Side-chain swaps in a minibinder against a rhodanese-like protein

The target is a rhodanese-like domain-containing protein from Winogradskyella.

Target sequence: MGLLDILFGKKTNSIETYLDNDAIVLDVRTQKEFDAFHFENVVHIPISELKSRVNEVKQRNKPVIAHCKSGVRSARAVSILKANGIDAINGGGLPAMQNVLQ

Starting minibinder: DAADYDAADDADIDVDDDDYMTPEAAPYMNPSQFQSFLRENRRYRRAFYRSRRQGNRQRAQKLRRRLQRNEEAIQAFRQLQRQRQRQRQRQQQ

This is the structural model for those sequences.
Amino acid sequence: MGLLDILFGKKTNSIETYLDNDAIVLDVRTQKEFDAFHFENVVHIPISELKSRVNEVKQRNKPVIAHCKSGVRSARAVSILKANGIDAINGGGLPAMQNVLQ
Amino acid sequence: DAADYDAADDADIDVDDDDYMTPEAAPYMNPSQFQSFLRENRRYRRAFYRSRRQGNRQRAQKLRRRLQRNEEAIQAFRQLQRQRQRQRQRQQQ
Repeated sequence: MGLLDILFGKKTNSIETYLDNDAIVLDVRTQKEFDAFHFENVVHIPISELKSRVNEVKQRNKPVIAHCKSGVRSARAVSILKANGIDAINGGGLPAMQNVLQ
Repeated sequence: DAADYDAADDADIDVDDDDYMTPEAAPYMNPSQFQSFLRENRRYRRAFYRSRRQGNRQRAQKLRRRLQRNEEAIQAFRQLQRQRQRQRQRQQQ
């Protein structure tokens, strides 16, 4: 298991590549957090509701960048989305998303 | 006393924000995020014992459940790291 396996596992996950392919940005923070601040043009589904509302995301038929405050809840979101056949990456927290959405 | 030095630090923990990890999510965290998660989980453990001492059974129960879920995820993450380490060592022969 060498350098190729490391590169293969990482080469498809850049946020910029997903944005170039018309990915939606999914904010999985609480409603209170979202009301205090959120990025423009994002879909908001709190992590506690995502499993029951996953078809709302699937119907968009687009790749997904999930984000939250720090990357923990969005890691759970990616696991849920991938289990439902949705192409998704963990965009991390607010600083990481600010850097790419400007 | 030493038991109370974190009292203000754990009062802001929201036990209802669903900010916990699962084994299935472990592959989707980078190392920096995982270290921050471990620090927060230690705060949850201290808050659990404080809640038990104070008789706050409902808060203690919610924190215990979060800690149990997080422990499973921590074990999954560390197992993944050990598997990758063993694979690299075998390829160096």

All structures and changes in binding described here are computed predictions, not measurements.

Step 1. In a binder loop, D18 makes a backbone hydrogen bond to target R76, and D19 rests against target R73. What do D18N and D19R together do to affinity?

Result: They lower predicted affinity sharply, leaving no reliable pose. Removing two negative charges and adding a positive one beside two arginines may be unfavorable, though the swaps cannot be judged separately. The starting design remains the parent, the best design so far, on which each step builds.

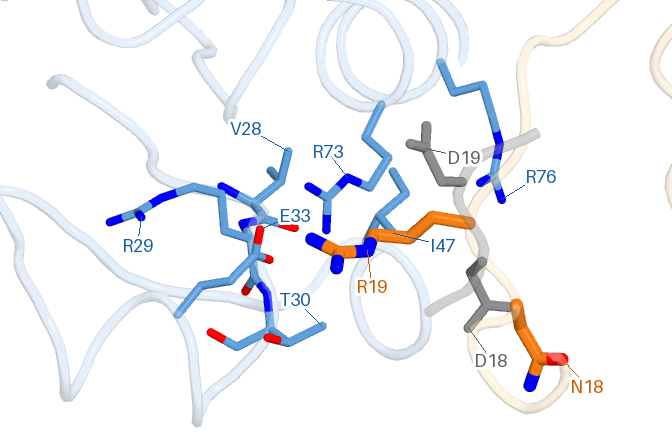
D18N and D19R are overlaid on the parent's pose near target R73 and R76, with old side chains gray, new ones orange and target residues blue. Only one of the repeated predictions is pictured each time, with dashes for its possible hydrogen bonds; the text counts only contacts that most of the models share.

Step 2. Binder M21, in the same loop, lies against V72 on a target helix. What does M21E do to the binder's affinity?

Result: Predicted affinity falls steeply, and no dependable pose emerges. A carboxylate is probably a poor substitute for methionine beside a nonpolar valine.

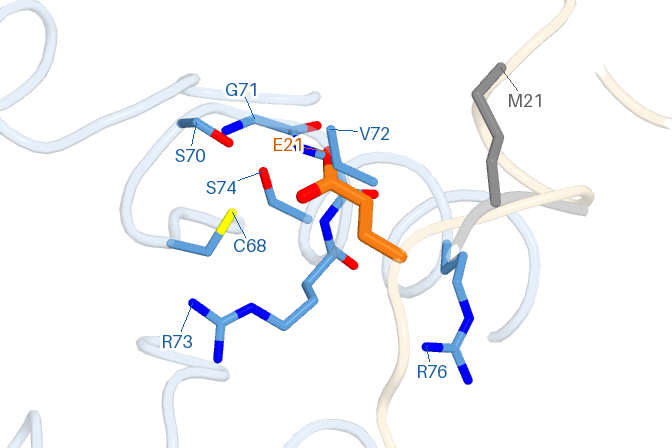
M21E is overlaid on the parent's pose near target V72, R73 and R76.

Step 3. Would you expect M21R, which brings the opposite charge to that V72 contact, to help the binder engage?

Result: No, it should hinder engagement severely, and the binder cannot be placed with confidence. With both charges failing, the site seems to value methionine's nonpolar character.

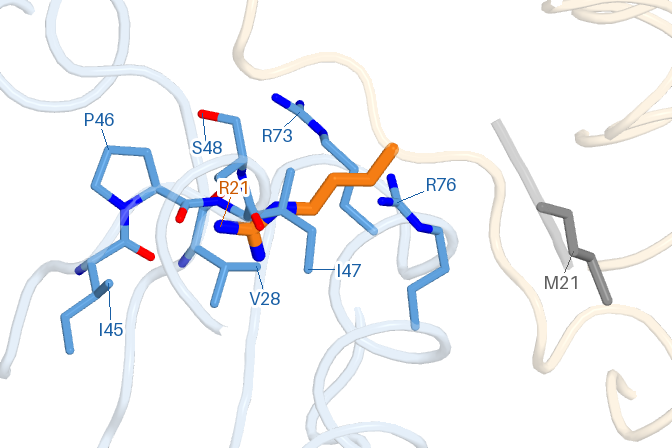
M21R is overlaid on the parent's pose near target I47, R73 and R76.

Step 4. Binder D17 grazes target T30, I47 and R73. Y28, also in the loop, packs against target A75, V78, S79 and K82, with a backbone hydrogen bond to strand residue N90. Could D17N with Y28R give a tighter hold?

Result: No, the predicted hold is far looser, with no reliable pose. Trading a broadly packed ring for a positive charge near K82 is a plausible cause, but D17N may contribute.

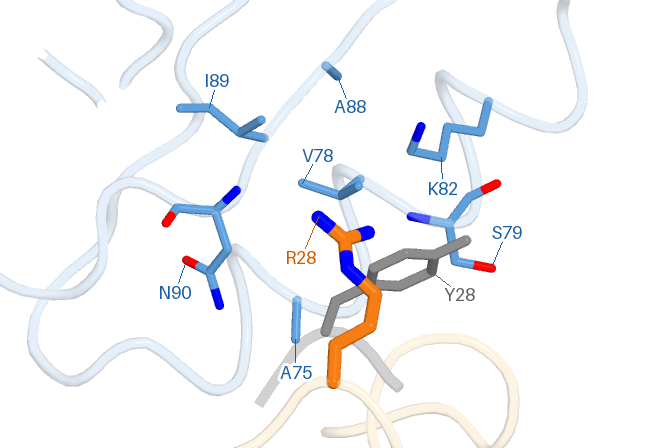
Y28R is overlaid on the parent's pose near target A75, V78, S79 and K82.

Step 5. D19N turns the binder aspartate lying against target R73 into an amide. Would dropping it from the panel mean missing a better binder?

Result: Yes, keep it; it is predicted to bind better and becomes the parent. N19 leans on R73 just as D19 does, so the contacts leave the gain unexplained.

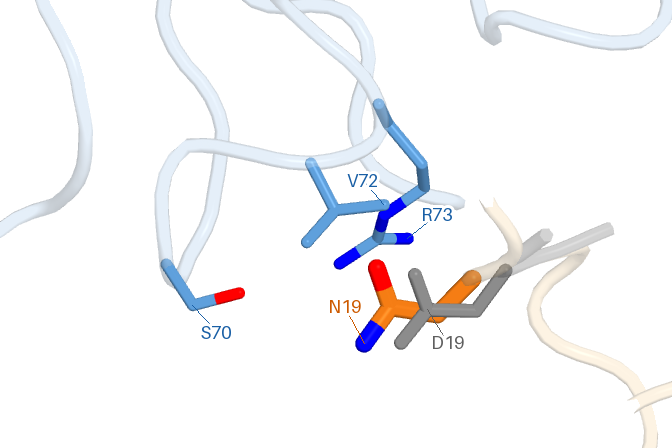
D19N is shown with target S70, V72 and R73.

Step 6. Binder Y20 both packs against and hydrogen-bonds to target R76, while F37, in the binder's second helix, touches target V72. Would Y20I with F37Y count as affinity-maturing?

Result: No, the pair greatly erodes predicted affinity. The pose shifts, and I20 only brushes R73 and R76. Binder Q33 reaches target G71, but D17 loses a backbone hydrogen bond to R73. Since Y37 still meets V72, the missing tyrosine at 20 is the likelier cause, though it is not isolated.

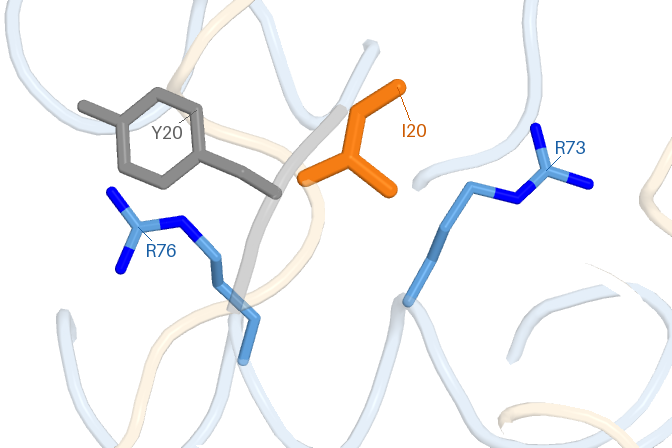
Y20I is shown near target R73 and R76, with the parent overlaid on the new pose.

Step 7. Binder D18 holds target R76 through a backbone hydrogen bond, and loop residue A25 nestles against target A75 and R76. What do D18E and A25S do to affinity?

Result: They raise predicted affinity, and both carry forward into the new parent. E18 keeps the backbone bond, adds a salt bridge to R76 and packs against target S48, probably thanks to its extra methylene. S25 keeps alanine's contacts. Binder M29 picks up contact with V72, and D17 no longer sits near the like-charged target E33. This step alone cannot divide the credit.

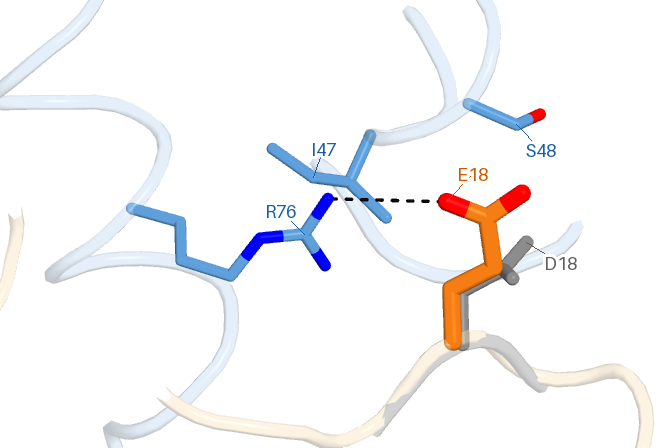
D18E is shown with target I47, S48 and R76.

Step 8. In this parent, binder D17 makes a backbone hydrogen bond to target R73, and M21 only skims V72 and R76. What does D17G with M21Q do to affinity?

Result: Predicted affinity drops steeply, without a trustworthy pose. Glycine may loosen the loop, and glutamine again puts a polar group at 21; either could be responsible.

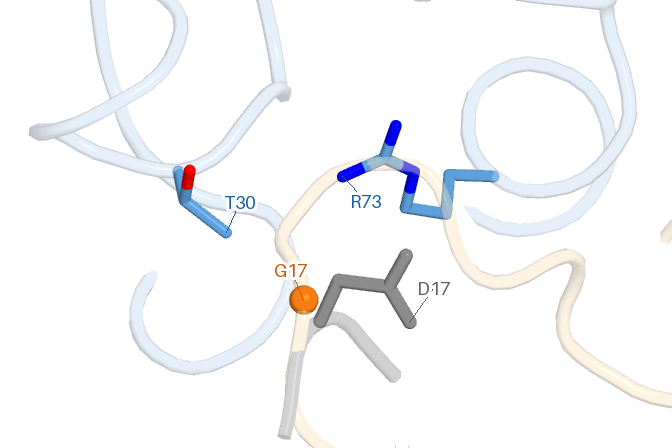
D17G is overlaid on the parent's pose near target T30 and R73.

Step 9. Binder loop residue E24 just reaches target S79, and S25 sits against A75 and R76. Would you expect E24R with S25Q to help engagement?

Result: No, they should hinder it badly, and no convincing pose is found. Glutamine may be too large for its spot against the helix, or the added positive charge may be unwelcome on this basic face.

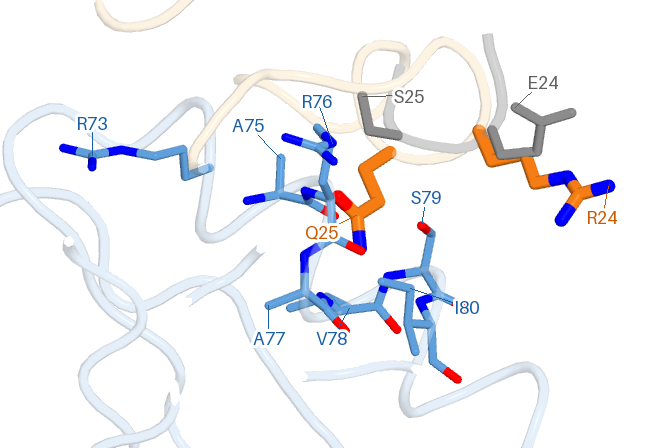
E24R and S25Q are overlaid on the parent's pose near target A75, R76 and S79.

Step 10. Binder E18 touches target S48 and bonds to R76, while M21 lightly touches V72 and R76. Could E18L with M21F tighten the hold?

Result: No, the modelled hold is much looser. F21 does pack against V72, and binder Q33 against G71, but L18 has no lasting target contact. Binder N19, T22 and M29 also lose their packing. The new nonpolar contact apparently cannot repay these losses, whichever swap causes them.

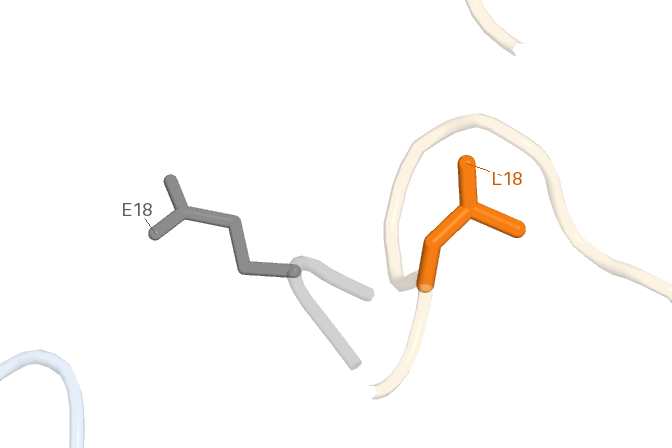
E18L is shown with the parent overlaid on the new pose and no target residue close enough to draw.

Step 11. Binder Y20 and T22 both lie against target R76, and Y20 also hydrogen-bonds to it. Would skipping Y20A with T22S mean missing a better binder?

Result: No, drop it; predicted binding declines drastically and the pose becomes unreliable. Both swaps trim side chains around R76, probably leaving too little to cradle it.

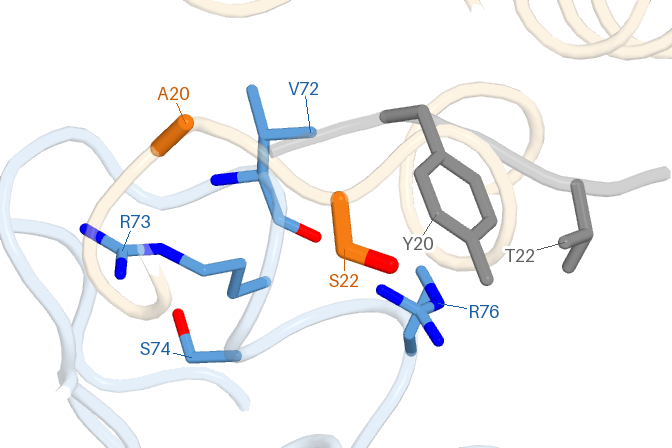
Y20A and T22S are overlaid on the parent's pose near target R73 and R76.

Step 12. Binder T22 rests on target R76, whereas loop residue N30 has no consistent target contact. Is T22N with N30M an affinity-maturing change?

Result: No, it erodes predicted affinity heavily, leaving no dependable pose. Asparagine may fit R76 less well than threonine, or N30 may help shape the loop; the pair cannot tell us which.

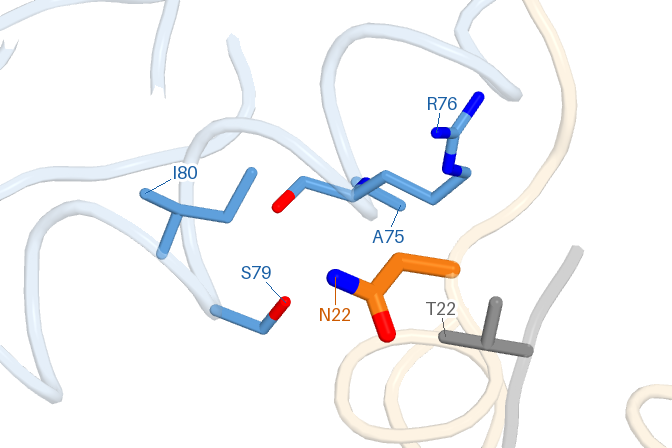
T22N is overlaid on the parent's pose near target A75, R76 and S79.

Step 13. Binder Y28 covers target A75, V78, S79 and K82, while Q33, in the second helix, grazes target S70, G71, N90 and G92. What do Y28Q and Q33L do to affinity?

Result: They lower predicted affinity sharply, and the binder finds no confident placement. As in step 4, losing the ring at 28 is suspect, but again a second swap clouds the reading.

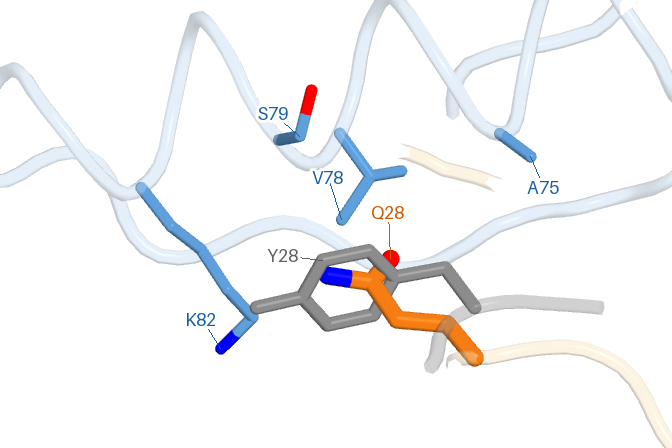
Y28Q is overlaid on the parent's pose near target A75, V78, S79 and K82.

Step 14. Binder N19 leans on target R73. What does N19H do to the binder's affinity?

Result: Predicted affinity falls a long way. H19 still meets R73, but the pose shifts: E18 leaves S48 and T22 leaves R76, while binder Q33 gains contact with G71 and a hydrogen bond to N90. The bulkier ring may push the loop out of register.

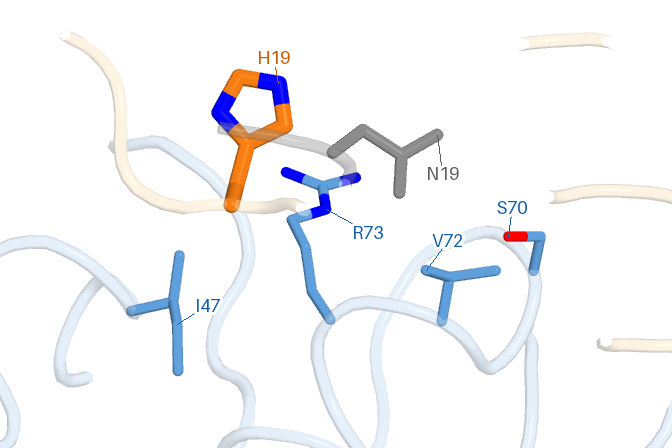
N19H is shown with target I47, S70, V72 and R73.

Step 15. Binder E18 packs against target S48 and holds R76 by a salt bridge and a backbone hydrogen bond. Would you expect E18S to help engagement?

Result: No, it should hinder it. S18 keeps only the backbone bond, and binder M29 loses V72, although Q33 gains contacts with G71 and N90. This single swap suggests that the glutamate side chain itself contributes.

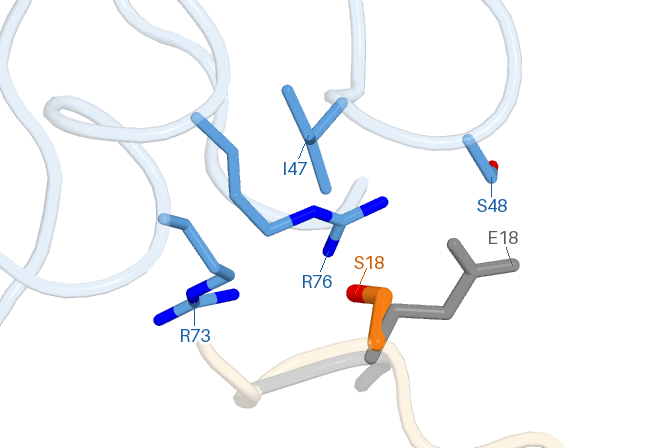
E18S is shown with target I47, S48, R73 and R76.

Step 16. Binder E24 makes only glancing contact with target S79. Could the shorter acid of E24D give a tighter hold?

Result: No, the predicted hold is far looser. D24 still grazes S79, E18 gains contact with target I47, and M29 loses V72. These small changes do not account for so large a drop.

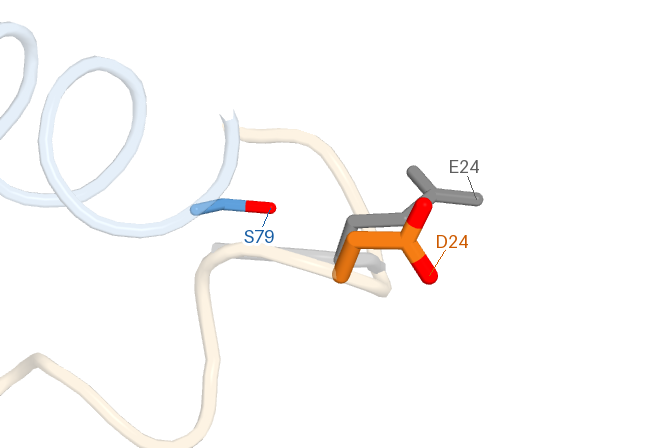
E24D is shown with target S79.

Step 17. Binder M21 brushes target V72 and R76. Would leaving out M21Y mean missing a better binder?

Result: No, drop it; predicted binding declines sharply, with no reliable pose. Charged, polar and aromatic replacements have all fared poorly, some in pairs, so methionine's slim, flexible, nonpolar chain may matter more than its light contacts imply.

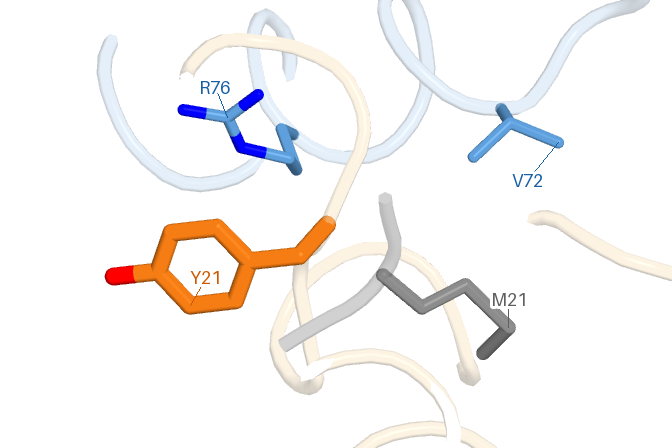
M21Y is overlaid on the parent's pose near target V72 and R76.

Step 18. Binder E18 supplies the salt bridge to target R76, and T22 packs against that arginine. Would E18D with T22D mature affinity?

Result: No, the pair erodes predicted affinity. D22 forms its own salt bridge to R76, but D18 retains only the backbone bond and loses S48. Relocating the bridge seems not to replace the packing of glutamate and threonine.

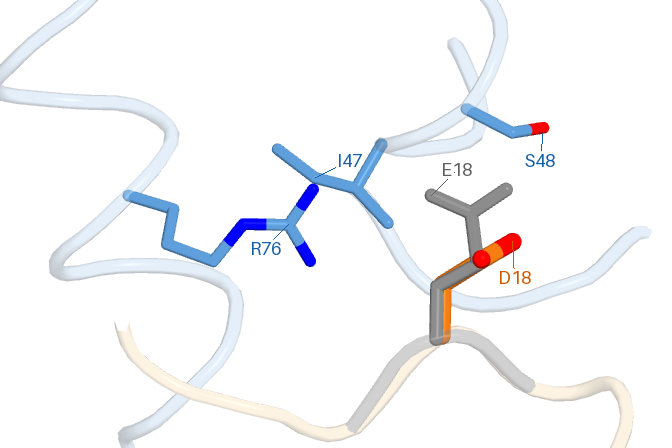
E18D is shown with target I47, S48 and R76.

Step 19. Binder N19 lies against target R73. What does N19E do to affinity?

Result: It leaves predicted affinity about unchanged, so the parent stays. E19 forms a salt bridge with R73 and a hydrogen bond to target S70, perhaps offset by the cost of stripping water from its charge. Negative charge is evidently tolerated here, so charge removal alone cannot explain step 5.

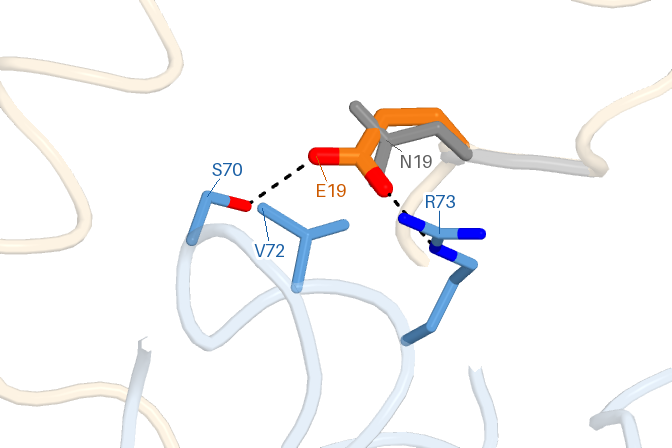
N19E is shown with target S70, V72 and R73.

The best design overall comes from step 7 and carries D18E, D19N and A25S. It is predicted to bind far better than the start, with a confidently modelled interface.

Final sequence: DAADYDAADDADIDVDDENYMTPESAPYMNPSQFQSFLRENRRYRRAFYRSRRQGNRQRAQKLRRRLQRNEEAIQAFRQLQRQRQRQRQRQQQ

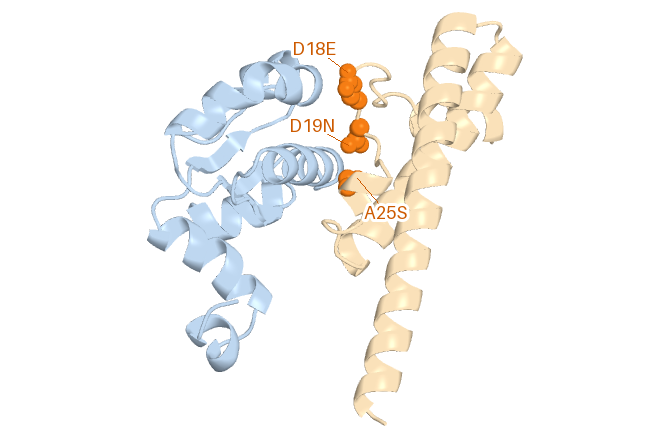
The final complex shows the target in pale blue and the binder in pale orange, with side chains that differ from the start as orange spheres.

The predictions favor a binder loop fitted along the target helix from V72 to K82, with R76 at its center. Around R76, they favor glutamate at binder position 18, long enough to form a salt bridge and touch S48, along with tyrosine at 20, threonine at 22 and a small residue at 25. Beside R73, asparagine or glutamate suits 19, and D17 adds a backbone hydrogen bond. Y28 covers A75, V78, S79 and K82, while nonpolar M29 and F37 meet V72. The preferences at 20, 22, 25 and 28 rest on paired swaps and are less certain.

The models argue against shortening E18, putting histidine at 19 or adding arginines to this loop. They also favor keeping M21 and E24, whose replacement is costly even though both touch the target only lightly.